# Recognition of a SpoVG family protein by an antibody Fv

The target is a regulatory protein of the SpoVG family, from the Terrabacteria group.

Target sequence: MQITNVRIILIKDDASVLKGIASVIFDDVFLVRDIRIIENEKGMFISMPSKKTAKGIIKNIAHPLNAETRKMMEIEIYKAYDLKKQDLANDNQEKTELN

Starting Fv sequence: VH: EVQLVESGGGLVQPGGSLRLSCAASGFNIRRFDMNWVRQAPGKGLEWVGEIKAKSDGGTTHYAESVKGRFTISRDDSKNSLYLQMNSLKTEDTAVYYCARLNVNKLVASDPQYRESPWGQGTTVTVSS VL: DIVMTQTPLSLSVTPGQPASISCKSSQSVIDIFGDEKLNWVLQKPGQSPQRLIYEASNRDSGVPDRFSGSGSGTDFTLKISRVEAEDVGVYYCMQTYSNPTFGQGTKLEIK

Backbone model:
Amino acid sequence: MQITNVRIILIKDDASVLKGIASVIFDDVFLVRDIRIIENEKGMFISMPSKKTAKGIIKNIAHPLNAETRKMMEIEIYKAYDLKKQDLANDNQEKTELN
Amino acid sequence: EVQLVESGGGLVQPGGSLRLSCAASGFNIRRFDMNWVRQAPGKGLEWVGEIKAKSDGGTTHYAESVKGRFTISRDDSKNSLYLQMNSLKTEDTAVYYCARLNVNKLVASDPQYRESPWGQGTTVTVSS
Amino acid sequence: DIVMTQTPLSLSVTPGQPASISCKSSQSVIDIFGDEKLNWVLQKPGQSPQRLIYEASNRDSGVPDRFSGSGSGTDFTLKISRVEAEDVGVYYCMQTYSNPTFGQGTKLEIK
Repeated sequence: MQITNVRIILIKDDASVLKGIASVIFDDVFLVRDIRIIENEKGMFISMPSKKTAKGIIKNIAHPLNAETRKMMEIEIYKAYDLKKQDLANDNQEKTELN
Repeated sequence: EVQLVESGGGLVQPGGSLRLSCAASGFNIRRFDMNWVRQAPGKGLEWVGEIKAKSDGGTTHYAESVKGRFTISRDDSKNSLYLQMNSLKTEDTAVYYCARLNVNKLVASDPQYRESPWGQGTTVTVSS
Repeated sequence: DIVMTQTPLSLSVTPGQPASISCKSSQSVIDIFGDEKLNWVLQKPGQSPQRLIYEASNRDSGVPDRFSGSGSGTDFTLKISRVEAEDVGVYYCMQTYSNPTFGQGTKLEIK
């Protein structure tokens, strides 16, 4: 099972622990949306999409079943996240020079 | 404030050429897909063509009705979009708009990436 | 090219009454990330077009909440819960899944 596409949507609010939202396509055939990229004082991690059950329990609706798969997801998501941050930083620099 | 301003329209004979310009302010056009859309008198909107964002390769795409005759380009240093129209026909008579049509999802909390500005349009009349 | 078909092409509405415009695409306009690449655009008399709705159901900034979009895949609807005089104009659906295409337009008038 391979990740064949990743989309990152950045969160502009620097005060927020939520840094981005990832969408991941597996084997060109299966999409998982709403993977949250969180960064706090302990570091960066991904949070899988979840729902609150009728009993008030937060439960993931899609998640990796083993550490190997979770690590693969983190590697690909963080790589895409870093690239998007760099693209945004370059765009803001060029906008300032044009203005 | 995000703005687009078209210029360069006018009266031209069939077979002639005309170059339209679109000046952008408040955003860098290289980051967005940019489009030309036209509206013939009393008719609906018709997409003419696009130039993709630099990050998507900056490729151009055209409606079949203008392919081979029209060329879209941009000058990032002037933050401007251009439409070179050659071999003009009477059916090319229209108001021409530059516009951002696609949603850019780069930054969710920044509405400027979701804006869809349209210019005020410039009129091209192709008549004998 | 994806053909966008609007119904009705003309609509005359008493102020304060609801209006509904249908848009049907010749193929699905959902992209690989699950986004509905369907937009609603209004052109008021004598003005440039302006987008009202993006991704089928999201209102653009400044658009009153009496406007709502719904639908998925190939069948889409724009609803105005209470039509006002300022809503007069031509409404277009437009897809950006591929090379953009517009519906024929629906002219909304007050009767």

The site spans a strand surface that includes R7, I9, L10 and I25, the loop residues K12 and R33, and a helical stretch from K84 to K95. Target residues carry no prefix, while H: and L: mark the antibody's heavy and light chains. Numbering is sequential along each chain. Every structure and effect described here is predicted, and none is measured.

Each round compares one substitution with the baseline, the best design up to that point.

## Round 1

The substitution is S to K at position H:55, in CDR-H2, where serine has no stable contact with the target. Its predicted effect on binding is favorable, and it is carried forward. The lysine grazes D87, while H:R31 stops packing against that residue. Attraction to the acidic side of the helix probably explains the gain.

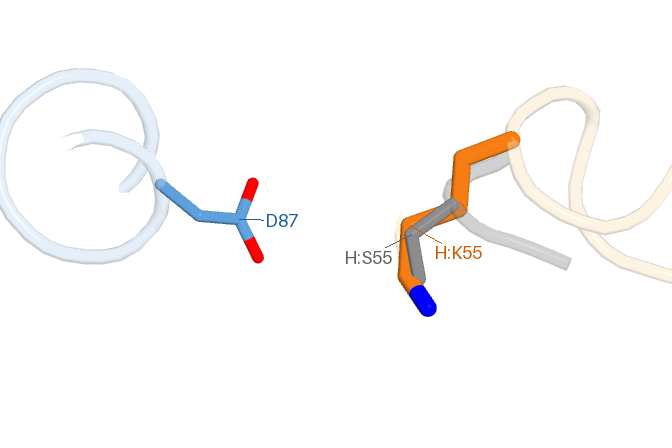
S to K at H:55 beside D87, with the old side chain gray, the new one orange and the target blue. Dashes in these pictures mark polar contacts in a single prediction; a bond that most other predictions lack is treated as absent in the text.

## Round 2

In CDR-H3, S to G at position H:109 removes a side chain with no lasting target contact in the baseline. The variant is predicted to be a stronger binder and becomes the baseline. Glycine only brushes K12, but H:A108 gains a backbone hydrogen bond to that lysine. H:D110 trades its salt bridge with K12 for packing, and H:R31 loses a salt bridge with D87. The loop may settle better against K12, though these mixed changes leave the cause uncertain.

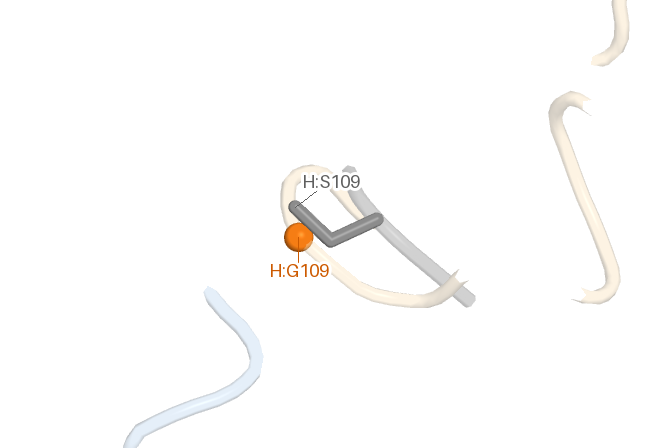
S to G at H:109, with no target residue near enough to be drawn.

## Round 3

R to S at position H:30, in CDR-H1, replaces an arginine that forms salt bridges with D91 and E94 and rests against the latter. According to the prediction, the variant binds about as well as the baseline, which stands. Serine makes no persistent contact. Its neighbors may compensate: H:N28 gains a hydrogen bond to E94, and H:R31 gains salt bridges with D87 and E94.

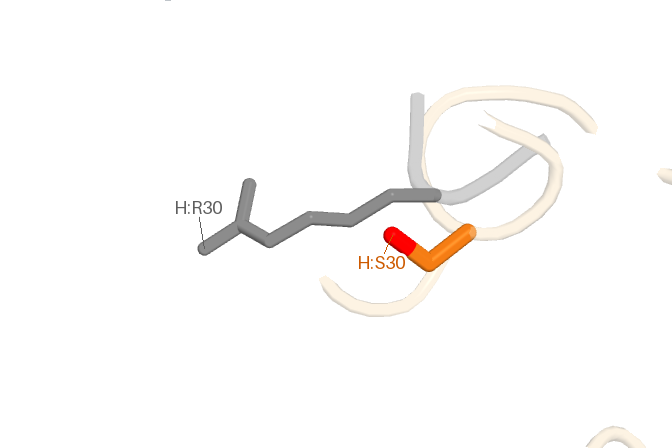
R to S at H:30, with the old binder overlaid on the new pose and no target residue near enough to be drawn.

## Round 4

Y to V at position H:113 alters a CDR-H3 residue in light contact with L88. The variant's affinity is estimated to be lower than the baseline's, so tyrosine stays. Valine has no steady hold on the target, and K12 loses both its backbone bond to H:A108 and its packing with H:D110. The large ring may therefore help to position the loop.

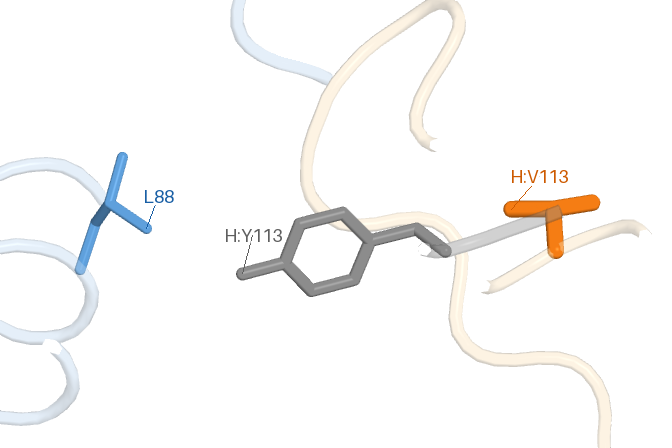
Y to V at H:113, shown with target L88.

## Round 5

D to W at position H:110, also in CDR-H3, replaces an aspartate lying against K12. Relative to the baseline, the substitution lowers predicted affinity and is set aside. Tryptophan still meets K12 and also reaches N92, while H:R31 regains its salt bridge with D87. These additions apparently do not make up for losing a small, negative side chain beside the lysine.

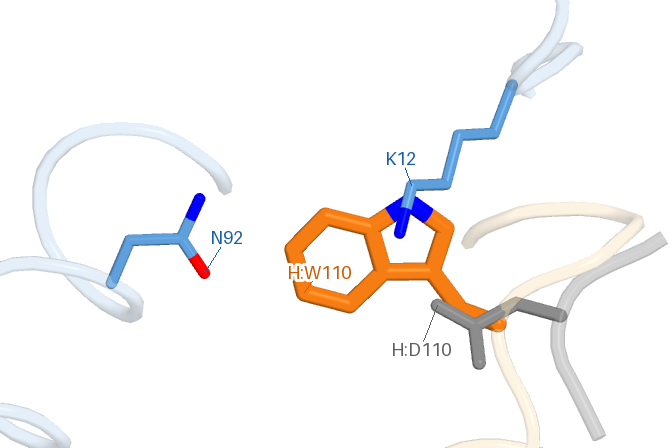
D to W at H:110, shown with target K12 and N92.

## Round 6

L to E at position H:106 changes a CDR-H3 residue whose side chain rests on K84 and whose backbone hydrogen-bonds to that of L10. The substitution is predicted to make the Fv a better binder, and it joins the baseline.

Glutamate keeps the backbone bond and forms a salt bridge with K84, the likely source of the gain. H:R31 now pairs with D87 and lies against L88. There are apparent costs: H:E106 sits near the like charge of D87, and H:R31 near that of K84. H:R30 also loses its bridge to D91, and H:V107 its packing with L10 and L88.

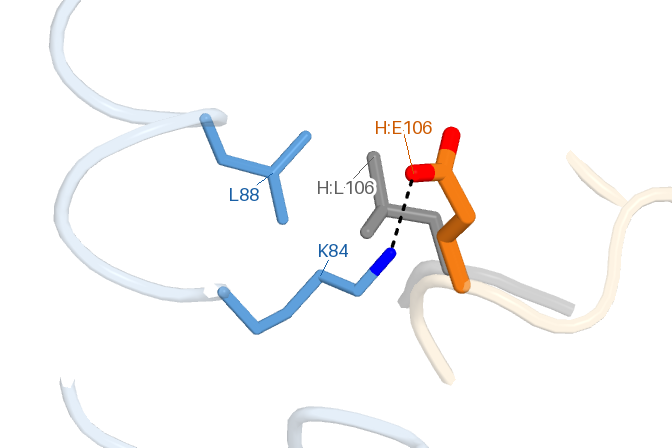
L to E at H:106, shown with target K84 and L88.

## Round 7

K to L at position H:105 replaces a CDR-H3 lysine that lies against I9, close to the positive charge of R7. The computed effect on binding is about neutral, and lysine stays. Leucine only skims R7 and I9, and H:E106 no longer sits close to D87. Reduced repulsion may be offset by looser packing.

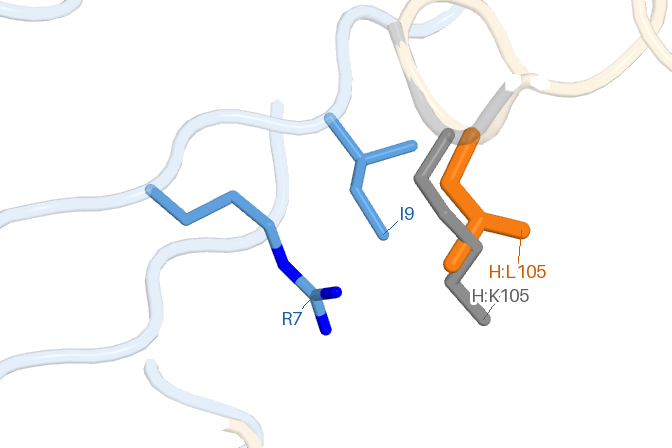
K to L at H:105, shown with target R7 and I9.

## Round 8

Y to F at position H:113 removes the hydroxyl from the tyrosine that brushes L88. Set against the baseline, the variant is modelled as a roughly equivalent binder and is not adopted. Phenylalanine touches L88 just as lightly, and H:K105 gains packing with R7. Taken with the valine result, this suggests that the ring matters more than its hydroxyl.

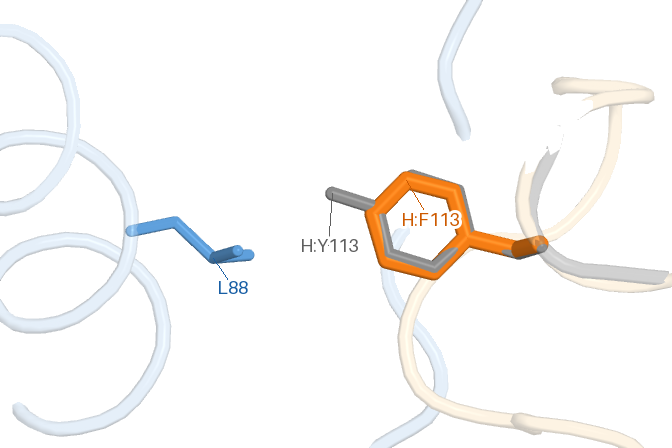
Y to F at H:113, shown with target L88.

## Round 9

N to T at position H:28 changes a CDR-H1 residue in marginal contact with K95. The prediction has the variant binding much like the baseline, so asparagine remains. Threonine sits more firmly against K95, but packing on a flexible lysine at the site's edge probably adds little.

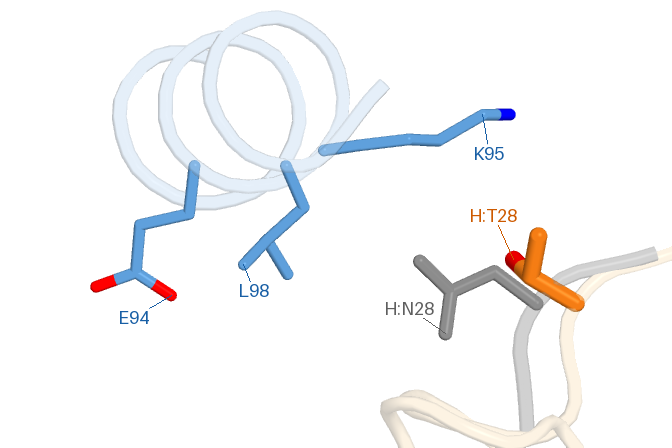
N to T at H:28, shown with target E94, K95 and L98.

## Round 10

G to H at position H:109 adds a side chain where glycine grazes K12. Estimated affinity is close to that of the baseline, which keeps glycine. Histidine lightly touches I11 and K12, while H:R30 recovers its bridge to D91 and H:V107 its packing with L10. Since histidine is tolerated, small size alone is unlikely to explain glycine's advantage over serine.

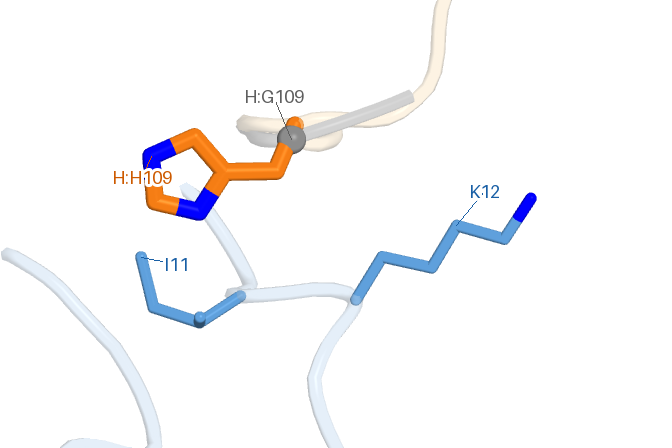
G to H at H:109, shown with target I11 and K12.

## Round 11

In CDR-L1, D to N at position L:35 replaces an aspartate that forms salt bridges with R7 and R33. The substitution lowers computed affinity from the baseline and is dropped. Asparagine makes only glancing contact with these arginines, although H:R30 again pairs with D91 and H:V107 meets L10. The old and new side chains are similar in size, which points to the lost charge as the cause.

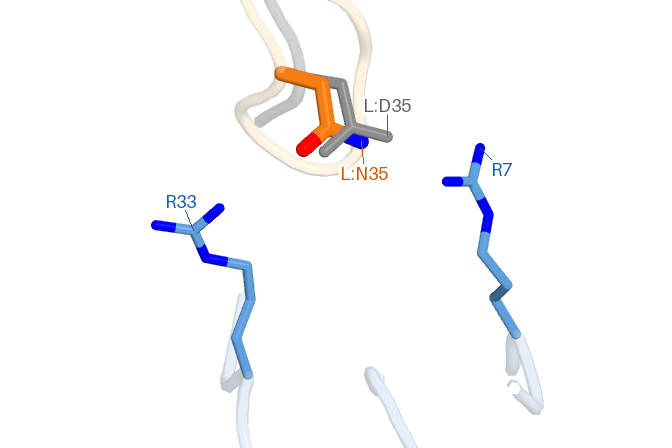
D to N at L:35, shown with target R7 and R33.

## Round 12

R to H at position H:31 replaces a CDR-H1 arginine that bridges to D87 and D91, lies against L88 and D91, and sits near the like charge of K84. The substitution is predicted to leave the Fv a far poorer binder, so arginine stays.

Histidine still rests on D91, but offers D87 and D91 hydrogen bonds in place of salt bridges and loses the packing with L88. H:R30 and H:E106 gain helix contacts, while H:V107 loses its packing with K12 and L:G34 its bond to R33. Arginine's reach and charge probably both count here.

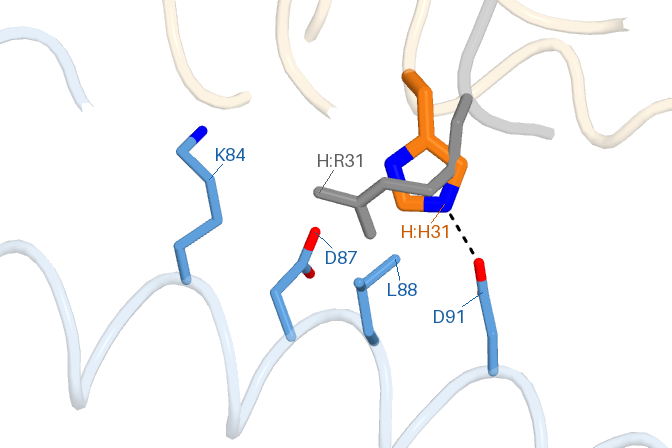
R to H at H:31, shown with target K84, D87, L88 and D91.

## Round 13

F to I at position L:33 changes a CDR-L1 residue that covers N5, V6, R7, S23 and I25 and hydrogen-bonds to R33 through its backbone. The predicted effect on binding is strongly detrimental, and phenylalanine is retained. Isoleucine keeps the backbone bond but packs only with R7 and S23. A branched side chain seems unable to span the strands as the flat ring does.

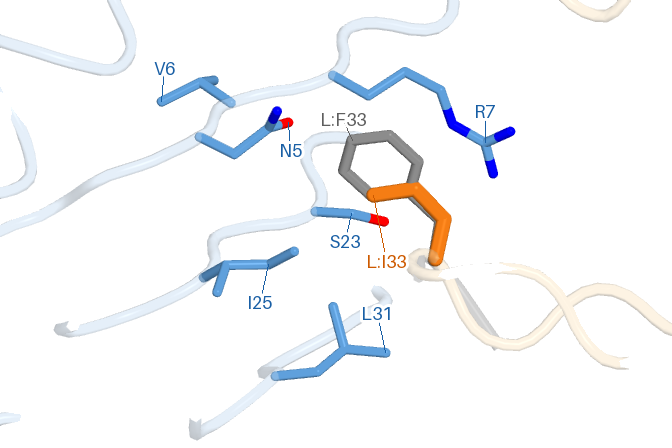
F to I at L:33, shown with target N5, V6, R7, S23, I25 and L31.

## Round 14

R to K at position H:30 replaces an arginine that now rests on D91 and forms a salt bridge with E94. The variant is expected to bind about as well as the baseline and is not adopted. Lysine preserves these contacts and adds a bridge to D91. As with serine earlier, the choice of side chain here appears to matter little.

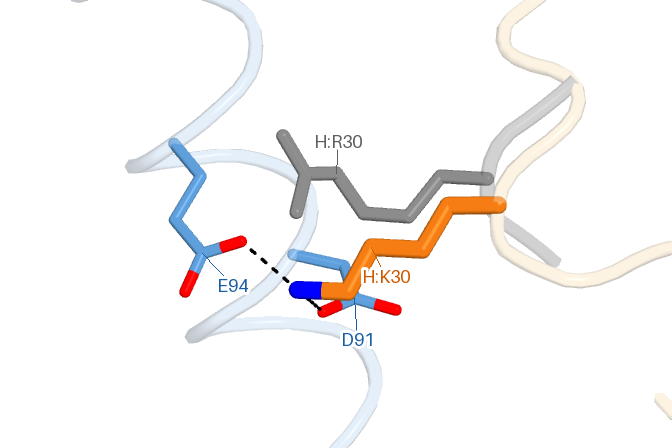
R to K at H:30, shown with target D91 and E94.

## Round 15

A to M at position H:108 enlarges a CDR-H3 residue whose backbone hydrogen-bonds to those of L10 and K12. According to the prediction, binding is much the same, and alanine stays. Methionine keeps these bonds and adds packing with I11 and I21. The position probably contributes mainly through its backbone.

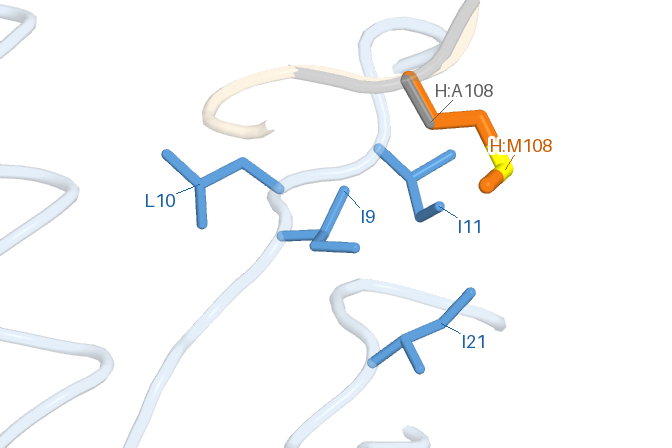
A to M at H:108, shown with target I9, L10, I11 and I21.

## Round 16

G to N at position L:34 alters a CDR-L1 residue whose backbone hydrogen-bonds to R33. Affinity is estimated to be near that of the baseline, which is unchanged. The bond persists, presumably because it needs no particular side chain. Elsewhere, H:K105 gains packing with R7 and L:F33 loses it with N5.

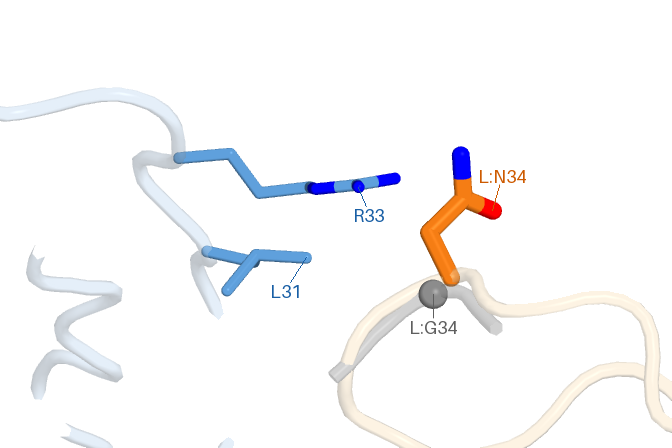
G to N at L:34, shown with target L31 and R33.

## The best design

The best design in the series carries S to K at H:55, L to E at H:106 and S to G at H:109. It is predicted to bind far better than the starting Fv, and its interface is modelled with confidence.

Final sequence: VH: EVQLVESGGGLVQPGGSLRLSCAASGFNIRRFDMNWVRQAPGKGLEWVGEIKAKKDGGTTHYAESVKGRFTISRDDSKNSLYLQMNSLKTEDTAVYYCARLNVNKEVAGDPQYRESPWGQGTTVTVSS VL: DIVMTQTPLSLSVTPGQPASISCKSSQSVIDIFGDEKLNWVLQKPGQSPQRLIYEASNRDSGVPDRFSGSGSGTDFTLKISRVEAEDVGVYYCMQTYSNPTFGQGTKLEIK

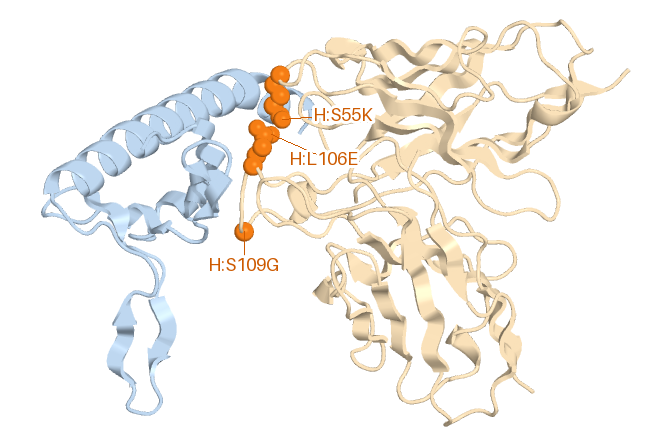
The whole final complex, with the target pale blue, the binder pale orange and the side chains that differ from the start as orange spheres.

## What this target wants from a binder

Above all, the predictions favor a broad aromatic ring at L:33, across the strands, and a long, positive side chain at H:31, facing D87 and D91. They also favor acidic residues opposite the target's basic ones: L:35 by R7 and R33, H:106 by K84, and H:110 by K12. Lysine is preferred to serine at H:55, near D87.

CDR-H3 holds the backbone of L10 and K12 through H:106 and H:108, apparently helped by an aromatic residue at H:113. At H:109, glycine is preferred to serine, and histidine does about as well as glycine. The substitutions tried at H:28, H:30, H:105, H:108 and L:34 make little predicted difference, even where they add contacts.

The predictions argue against trading the rings at L:33 and H:113 for branched aliphatic side chains, removing the charge at H:31 or L:35, and placing a bulky, neutral residue at H:110.